# A minibinder against a Clostridium helix-turn-helix domain

The surface covered by the starting binder, a 94-residue helical protein, was a hydrophobic patch edged with charged side chains on a helix-turn-helix domain protein from Clostridium.

Target sequence: MSTYGKLFGEVIRELRIQKNMSLDELSNITNVSKSYLYRLEQNQRNNPTIYVINRLSTALELDIKAMEKLLVNEECKEPKEYISNIDGMLLNNTYTFAENVATMEVQLSLRDVIKSLEMYCIKQDLSREDDKALLELVDKLRCEVSKLT

Starting binder: SNIYQEFFRYVRKYFENLKINNVGRFVQILKEATQKAVKERSKSYLMLVSVFLKILLKRLIEKGDLNDPDVQELIRVAKYLIKIADEEIKKLEQ

Backbone model:
Amino acid sequence: MSTYGKLFGEVIRELRIQKNMSLDELSNITNVSKSYLYRLEQNQRNNPTIYVINRLSTALELDIKAMEKLLVNEECKEPKEYISNIDGMLLNNTYTFAENVATMEVQLSLRDVIKSLEMYCIKQDLSREDDKALLELVDKLRCEVSKLT
Amino acid sequence: SNIYQEFFRYVRKYFENLKINNVGRFVQILKEATQKAVKERSKSYLMLVSVFLKILLKRLIEKGDLNDPDVQELIRVAKYLIKIADEEIKKLEQ
């Protein structure tokens, strides 16, 4: 959000200059006030609305989806409408893990580790037994992967 | 893993922190991301690479220590790669 606002203003300015477009021209095309655009480009406004972002991206031919994917850490960005059951994703798909095609045994071990991590992240109070339980599942996963080499 | 993600991460980190931890790696990432966008003929990624290189160049000139050889090298590389990316964008628009 804050990082997005600072970089977004700089991106908008550079794209506008690249197209030899004045602030007045961009304002007219986007229906966003000239003073708002100026403040955005000068990093004096850091939280543009989705309306403003979409209008500017269209006018300047900016691939906003690509930019969003590249500016945020992959682990922090998940679209809400693509919520999936992680157990099913791990057990019902073909994928690699540690450079090997995941066998059923690896898939089950991965599922158990992920389930344990979910509980580990949710619990208010953690114990040494919680730590031990997680590590035992990681050791089992390591064992199953080693059988593939 | 994704060279574009590494490229934008390094540019963003410099933009925010004004620190260069490994100029050799930074230069390599800038070159590889630009080269990949050229090879793939992706106007979308070439435009993003060009814009972020221009943002980096402006930040280096305005806020960087111009006596620092790492800053000097990044300026030279950014100028060179901007030229390459912009020329390829122009070719793709024909």
């Amino acid at each position: 959000m804050s990082t997005y606002g600072k970089l977004f203003g700089e991106v908008i300015r550079e794209l506008r200059i690249q197209k030899n477009m004045s602030l007045d021209e961009l304002s007219n095309i986007t229906n966003v006030s000239k003073s708002y655009l100026y403040r955005l480009e000068q990093n004096q406004r850091n939280n543009p609305t989705i309306y403003v972002i979409n209008r500017l991206s269209t006018a300047l031919e900016l691939d906003i989806k690509a930019m969003e994917k590249l500016l945020v850490n992959e682990e922090c960005k998940e679209p809400k409408e693509y919520i999936s059951n992680i157990d099913g994703m791990l057990l019902n798909n073909t994928y690699t893990f540690a450079e090997n095609v995941a066998t059923m045994e690896v898939q089950l071990s991965l599922r158990d580790v992920i389930k344990s991590l979910e509980m580990y992240c949710i619990k208010q109070d953690l114990s040494r037994e919680d730590d031990k339980a997680l590590l035992e599942l990681v050791d089992k996963l390591r064992c199953e992967v080693s059988k593939l080499t | 893993s994704n060279i574009y993600q590494e490229f934008f991460r390094y540019v963003r980190k410099y933009f925010e922190n004004l620190k260069i931890n490994n100029v050799g790696r930074f230069v390599q990432i800038l070159k590889e991301a630009t080269q990949k966008a050229v090879k793939e003929r992706s106007k979308s990624y070439l435009m993003l690479v060009s814009v972020f290189l221009k943002i980096l160049l402006k930040r280096l000139i305005e806020k960087g220590d111009l006596n620092d050889p790492d800053v000097q090298e990044l300026i030279r590389v950014a100028k060179y790669l901007i030229k390459i990316a912009d020329e390829e964008i122009k070719k793709l628009e024909q």

All complexes described here were models, and every binding outcome was predicted from them rather than measured. Each mutant was built on, and compared with, the best design so far, called the incumbent.

## The hydrophobic patch and its rim

The first mutant combined R12D, K43E and D86E. Binder R12 had rested on target L7 and binder K43 had grazed target E61, while position 86 had no steady partner. Predicted affinity decreased, and no reliable pose emerged. Two charge reversals may have been unfavorable near the target's acidic residues.

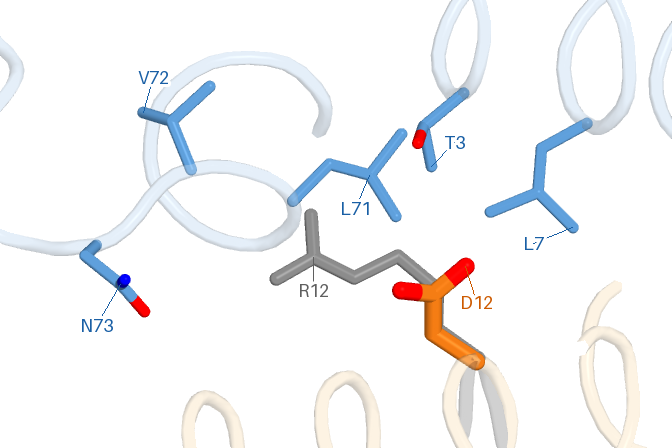
R12D overlaid on the earlier pose near target L7 and L71, with the old side chain gray, the new one orange and target residues blue. Dashes in these pictures mark polar contacts in a single prediction; some don't hold up in repeat predictions, and the text doesn't count them.

Next came F15W, M47Y and V51M. The original residues had lain against target L7 and E10 (position 15), lightly against L15, L60 and E61 (47), and against V11 and L15 (51). Predicted affinity fell, leaving the placement uncertain. All three replacements were larger, so crowding was plausible.

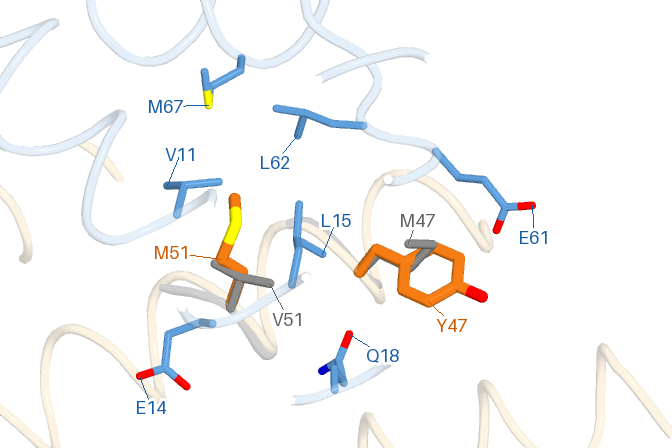
V51M and M47Y overlaid on the earlier pose, near target V11, L15 and E61.

I55T, paired with D86S away from the contacts, altered an isoleucine packed against target E10 and V11. The result was a decrease in predicted affinity, without a dependable pose. The smaller, more polar threonine probably covered the patch less well.

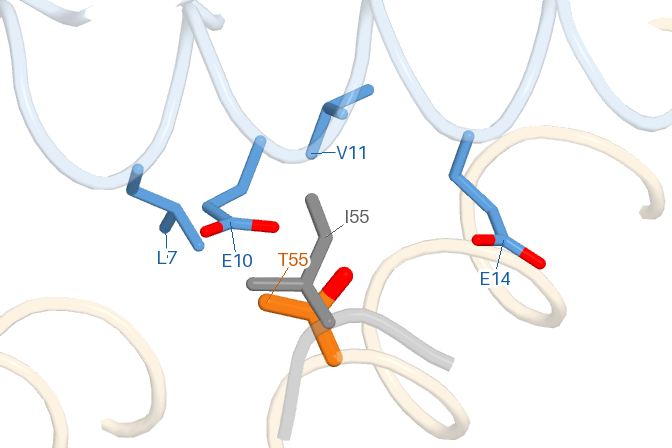
I55T beside target L7, E10, V11 and E14.

S44H, M47V and K58Q replaced a serine hydrogen-bonded to target D63, the lightly engaged methionine, and a lysine paired with target E10 but near target R13. Predicted affinity dropped, and the complex could not be modeled with confidence. Disrupting either polar link could have contributed.

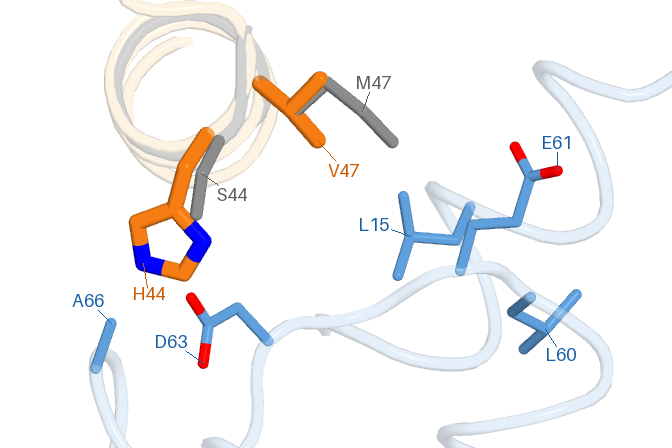
S44H and M47V overlaid on the earlier pose, near target L60, E61 and D63.

## Peripheral loops and central packing

R9N, K13Y and E73R changed three residues without steady target contacts. Predicted affinity increased, and this mutant became the incumbent. In a shifted pose, binder Y13 lay along target C76, K77, E78 and P79, binder R73 hydrogen-bonded to the backbone of target N92, and position 9 remained free. Binder Y10, E16 and N21 also reached the loop beside the new tyrosine. A broad aromatic ring suits an extended loop and plausibly helped anchor it.

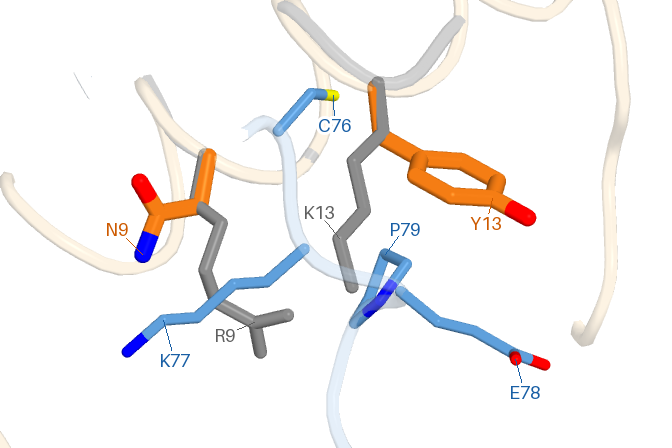
K13Y and R9N with target C76 through P79, the old binder overlaid on the new pose.

F8Q and I55Q put amides where the binder had packed on target L70 and on target L7, E10, V11 and E14, respectively. Predicted affinity decreased sharply, and no credible pose remained. Burying polar groups against leucine and valine was the likely cost.

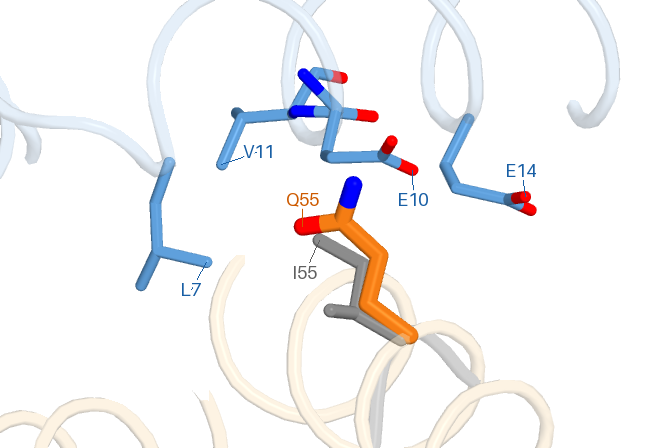
I55Q overlaid on the earlier pose, beside target L7, E10, V11 and E14.

Y10F and N22Q involved a tyrosine that touched target P79 and hydrogen-bonded to the target K80 backbone, and an asparagine that brushed target Y82. Predicted affinity was essentially unchanged, so the incumbent stayed. Binder F10 kept the proline contact, while binder Q22 met target E81 and bonded to the Y82 backbone. The hydroxyl was apparently dispensable, or its loss was offset.

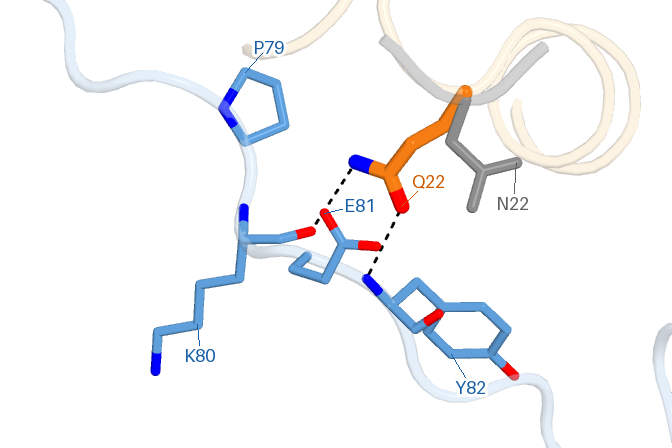
N22Q beside target P79 through Y82.

K43V, F52V and D86E followed. The lysine had formed a salt bridge with target E61, the phenylalanine had spanned target L7, V11 and L70, and the aspartate had skimmed target Q18. This combination lowered predicted affinity. Positions 43 and 86 lost contact, and binder V52 only just reached target V11, suggesting an underfilled center as well as a missed charge pair.

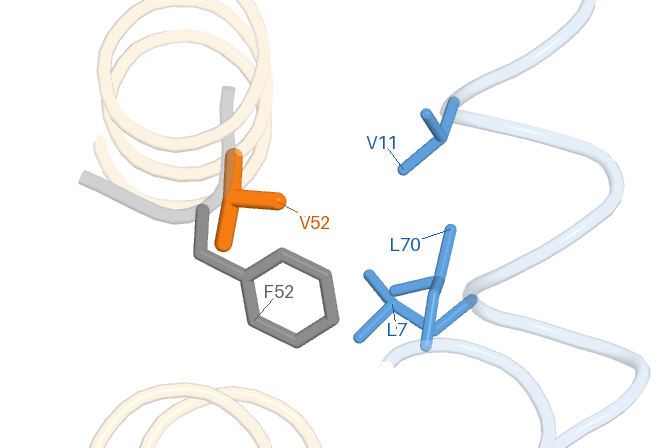
F52V facing target L7, V11 and L70.

## The edges of the interface

N2D, N21H and V27T changed, respectively, a residue with no steady partner, one hydrogen-bonded to target E78, and one that grazed target N92. Predicted affinity rose, and all three were carried forward. Binder D2 formed a salt bridge with target K69, on which binder F8 now also packed. Binder H21 preserved the bond to target E78, and T27 remained marginal. The new charge pair offered the clearest explanation, although it was not tested alone.

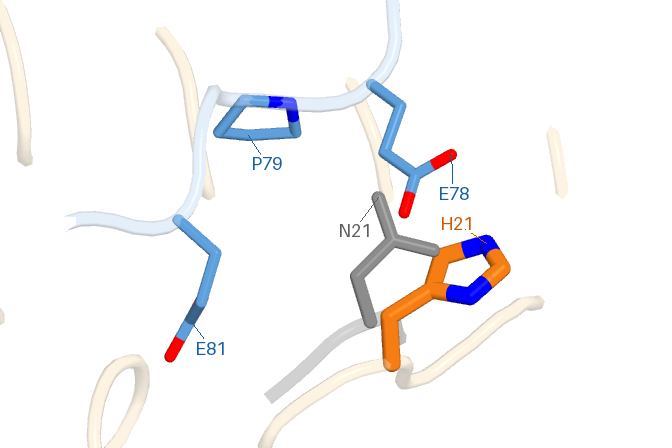
N21H near target E78, P79 and E81.

T27V and R73E restored two starting residues, replacing a threonine that brushed target L91 and N92 and the arginine bonded to the target N92 backbone. Predicted affinity held about level, and the incumbent was retained. Neither restored residue kept a steady contact. The arginine's bond therefore seemed inessential, which pointed toward Y13 as the more likely source of that earlier gain.

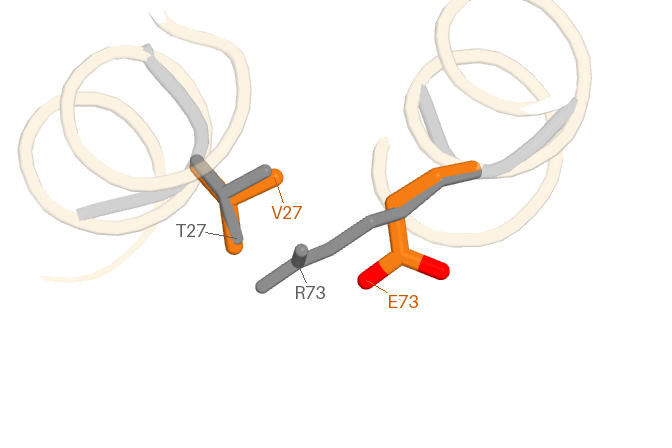
R73E and T27V, the old binder overlaid on the new pose, with no target residue close enough to draw.

Q28T, F52W and R73M altered the residues touching target G88 and N92 (position 28), L7, V11 and L70 (52), and N92 (73). A decrease in predicted affinity followed. Binder T28 bonded to target R111, M73 rested on target L91, and W52 kept the phenylalanine's partners, while binder K31 lost its contacts with target M104 and Q107. Tryptophan may have fitted less comfortably, but the contacts gave no clear cause.

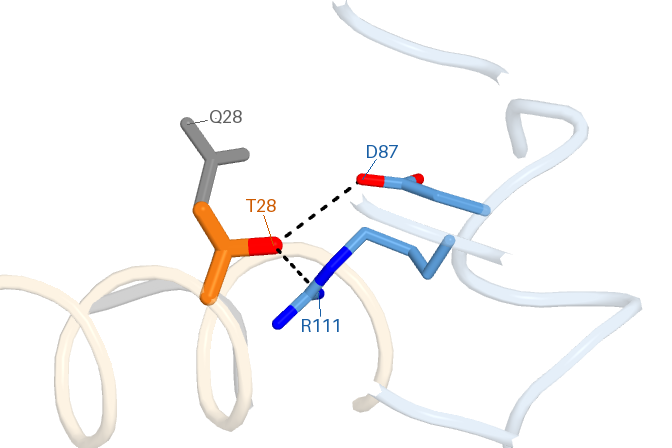
Q28T near target D87 and R111, the old binder overlaid on the new pose.

F8E, Y13K and H21D replaced the rings lying on target K69, the C76 to P79 loop, and E78, respectively. Predicted affinity fell steeply. The pose shifted, and although binder E8 touched target K69 and L70, positions 13 and 21 disengaged and binder D2 lost its salt bridge. Lysine presumably lacked tyrosine's flat packing surface, and aspartate may have been repelled by target E78.

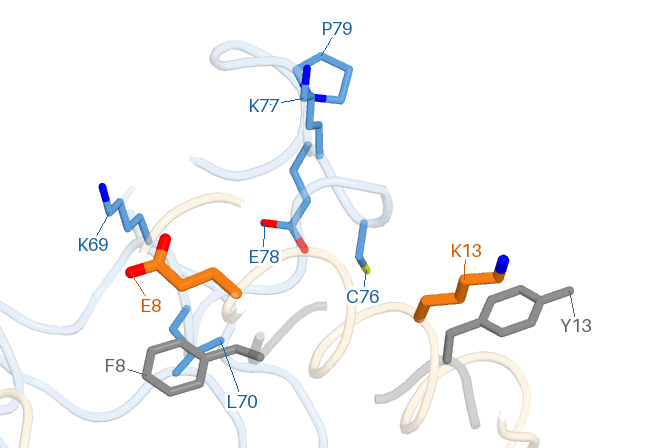
F8E and Y13K with target K69, L70 and C76 through P79.

## Around target L15 and Y82

M47Q and V51A changed a methionine packed on target K19 and E61 and a valine packed on target V11, E14 and L15. With this pair, predicted affinity increased, giving a new incumbent. Binder Q47 hydrogen-bonded to target K19 and to the backbone of L60 and E61, while binder A51 touched only target L15. An amide can both donate and accept hydrogen bonds, which suited this polar rim, and alanine may have let the helix settle closer.

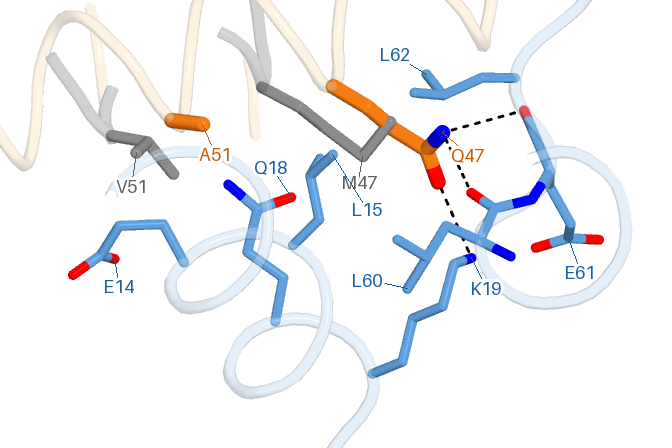
M47Q and V51A among target L15, K19, L60 and E61.

H21N, S44A and A51R acted on the histidine bonded to target E78, the serine touching target L62 and bonded to the D63 backbone, and the alanine on target L15. The decrease in predicted affinity was large, and no trustworthy pose was found. Asparagine had served at position 21 before, so suspicion fell on the bulky, charged arginine and the missing serine hydroxyl.

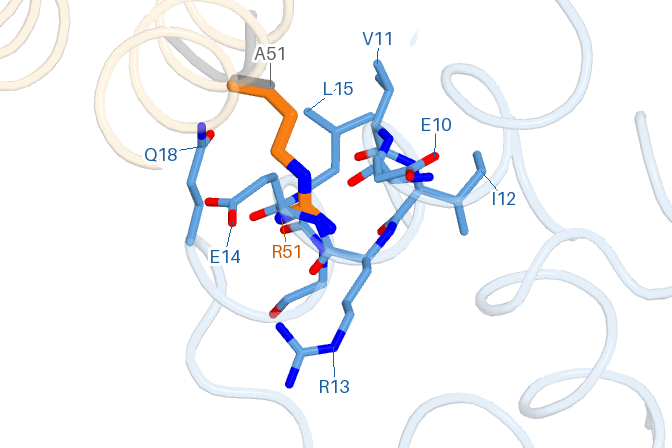
A51R overlaid on the earlier pose, near target V11, E14, L15 and Q18.

Y10Q, F15L and R25E replaced residues packed on target P79, L7 and Y82, respectively. Predicted affinity declined. Each replacement kept its partner, but binder Y4 left target K69 and binder H21 lost its bond to target E78. Smaller side chains may have packed less extensively, though no single mutation could be blamed.

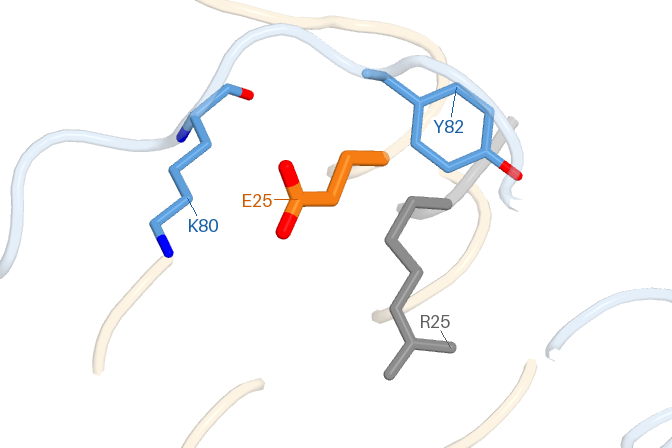
R25E near target K80 and Y82.

## What the surface favored

The best design was the M47Q and V51A mutant, which also carried N2D, R9N, K13Y, N21H, V27T and E73R. Its modeled interface was confident, and its predicted affinity was far above that of the starting binder.

Final binder: SDIYQEFFNYVRYYFENLKIHNVGRFTQILKEATQKAVKERSKSYLQLVSAFLKILLKRLIEKGDLNDPDVQRLIRVAKYLIKIADEEIKKLEQ

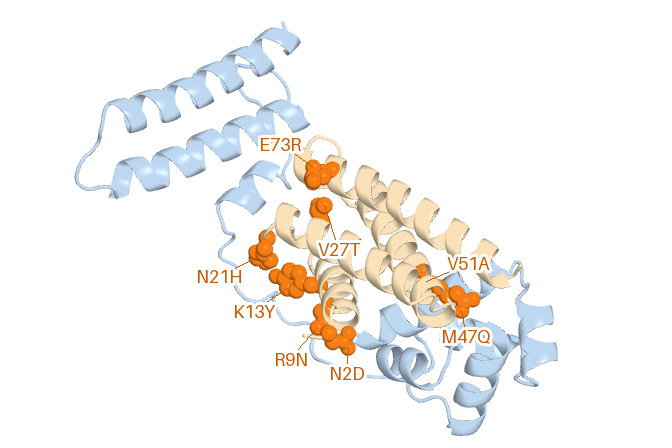
The final complex, with the target pale blue, the binder pale orange and side chains that differ from the start as orange spheres.

With mutations always tested in groups, preferences at single positions remained inferences. The predictions favored a hydrophobic center, with binder F15, L48, F52 and I55 covering target L7, V11 and L70, and a small residue at binder position 51 against target L15. They also favored aromatic rings at binder positions 10 and 13 along the target's C76 to P79 loop, and at position 8 beside target K69.

At the rim, the preferred partners were polar: binder D2 for target K69, H21 for target E78, K43 for target E61, Q47 for target K19 and nearby backbone, and S44 for the target D63 backbone. Binder positions 27 and 73 appeared tolerant. The predictions argued against polar residues at binder positions 8 and 55, bulk at 51, a smaller or larger side chain at 52, and acidic groups facing the target's glutamates.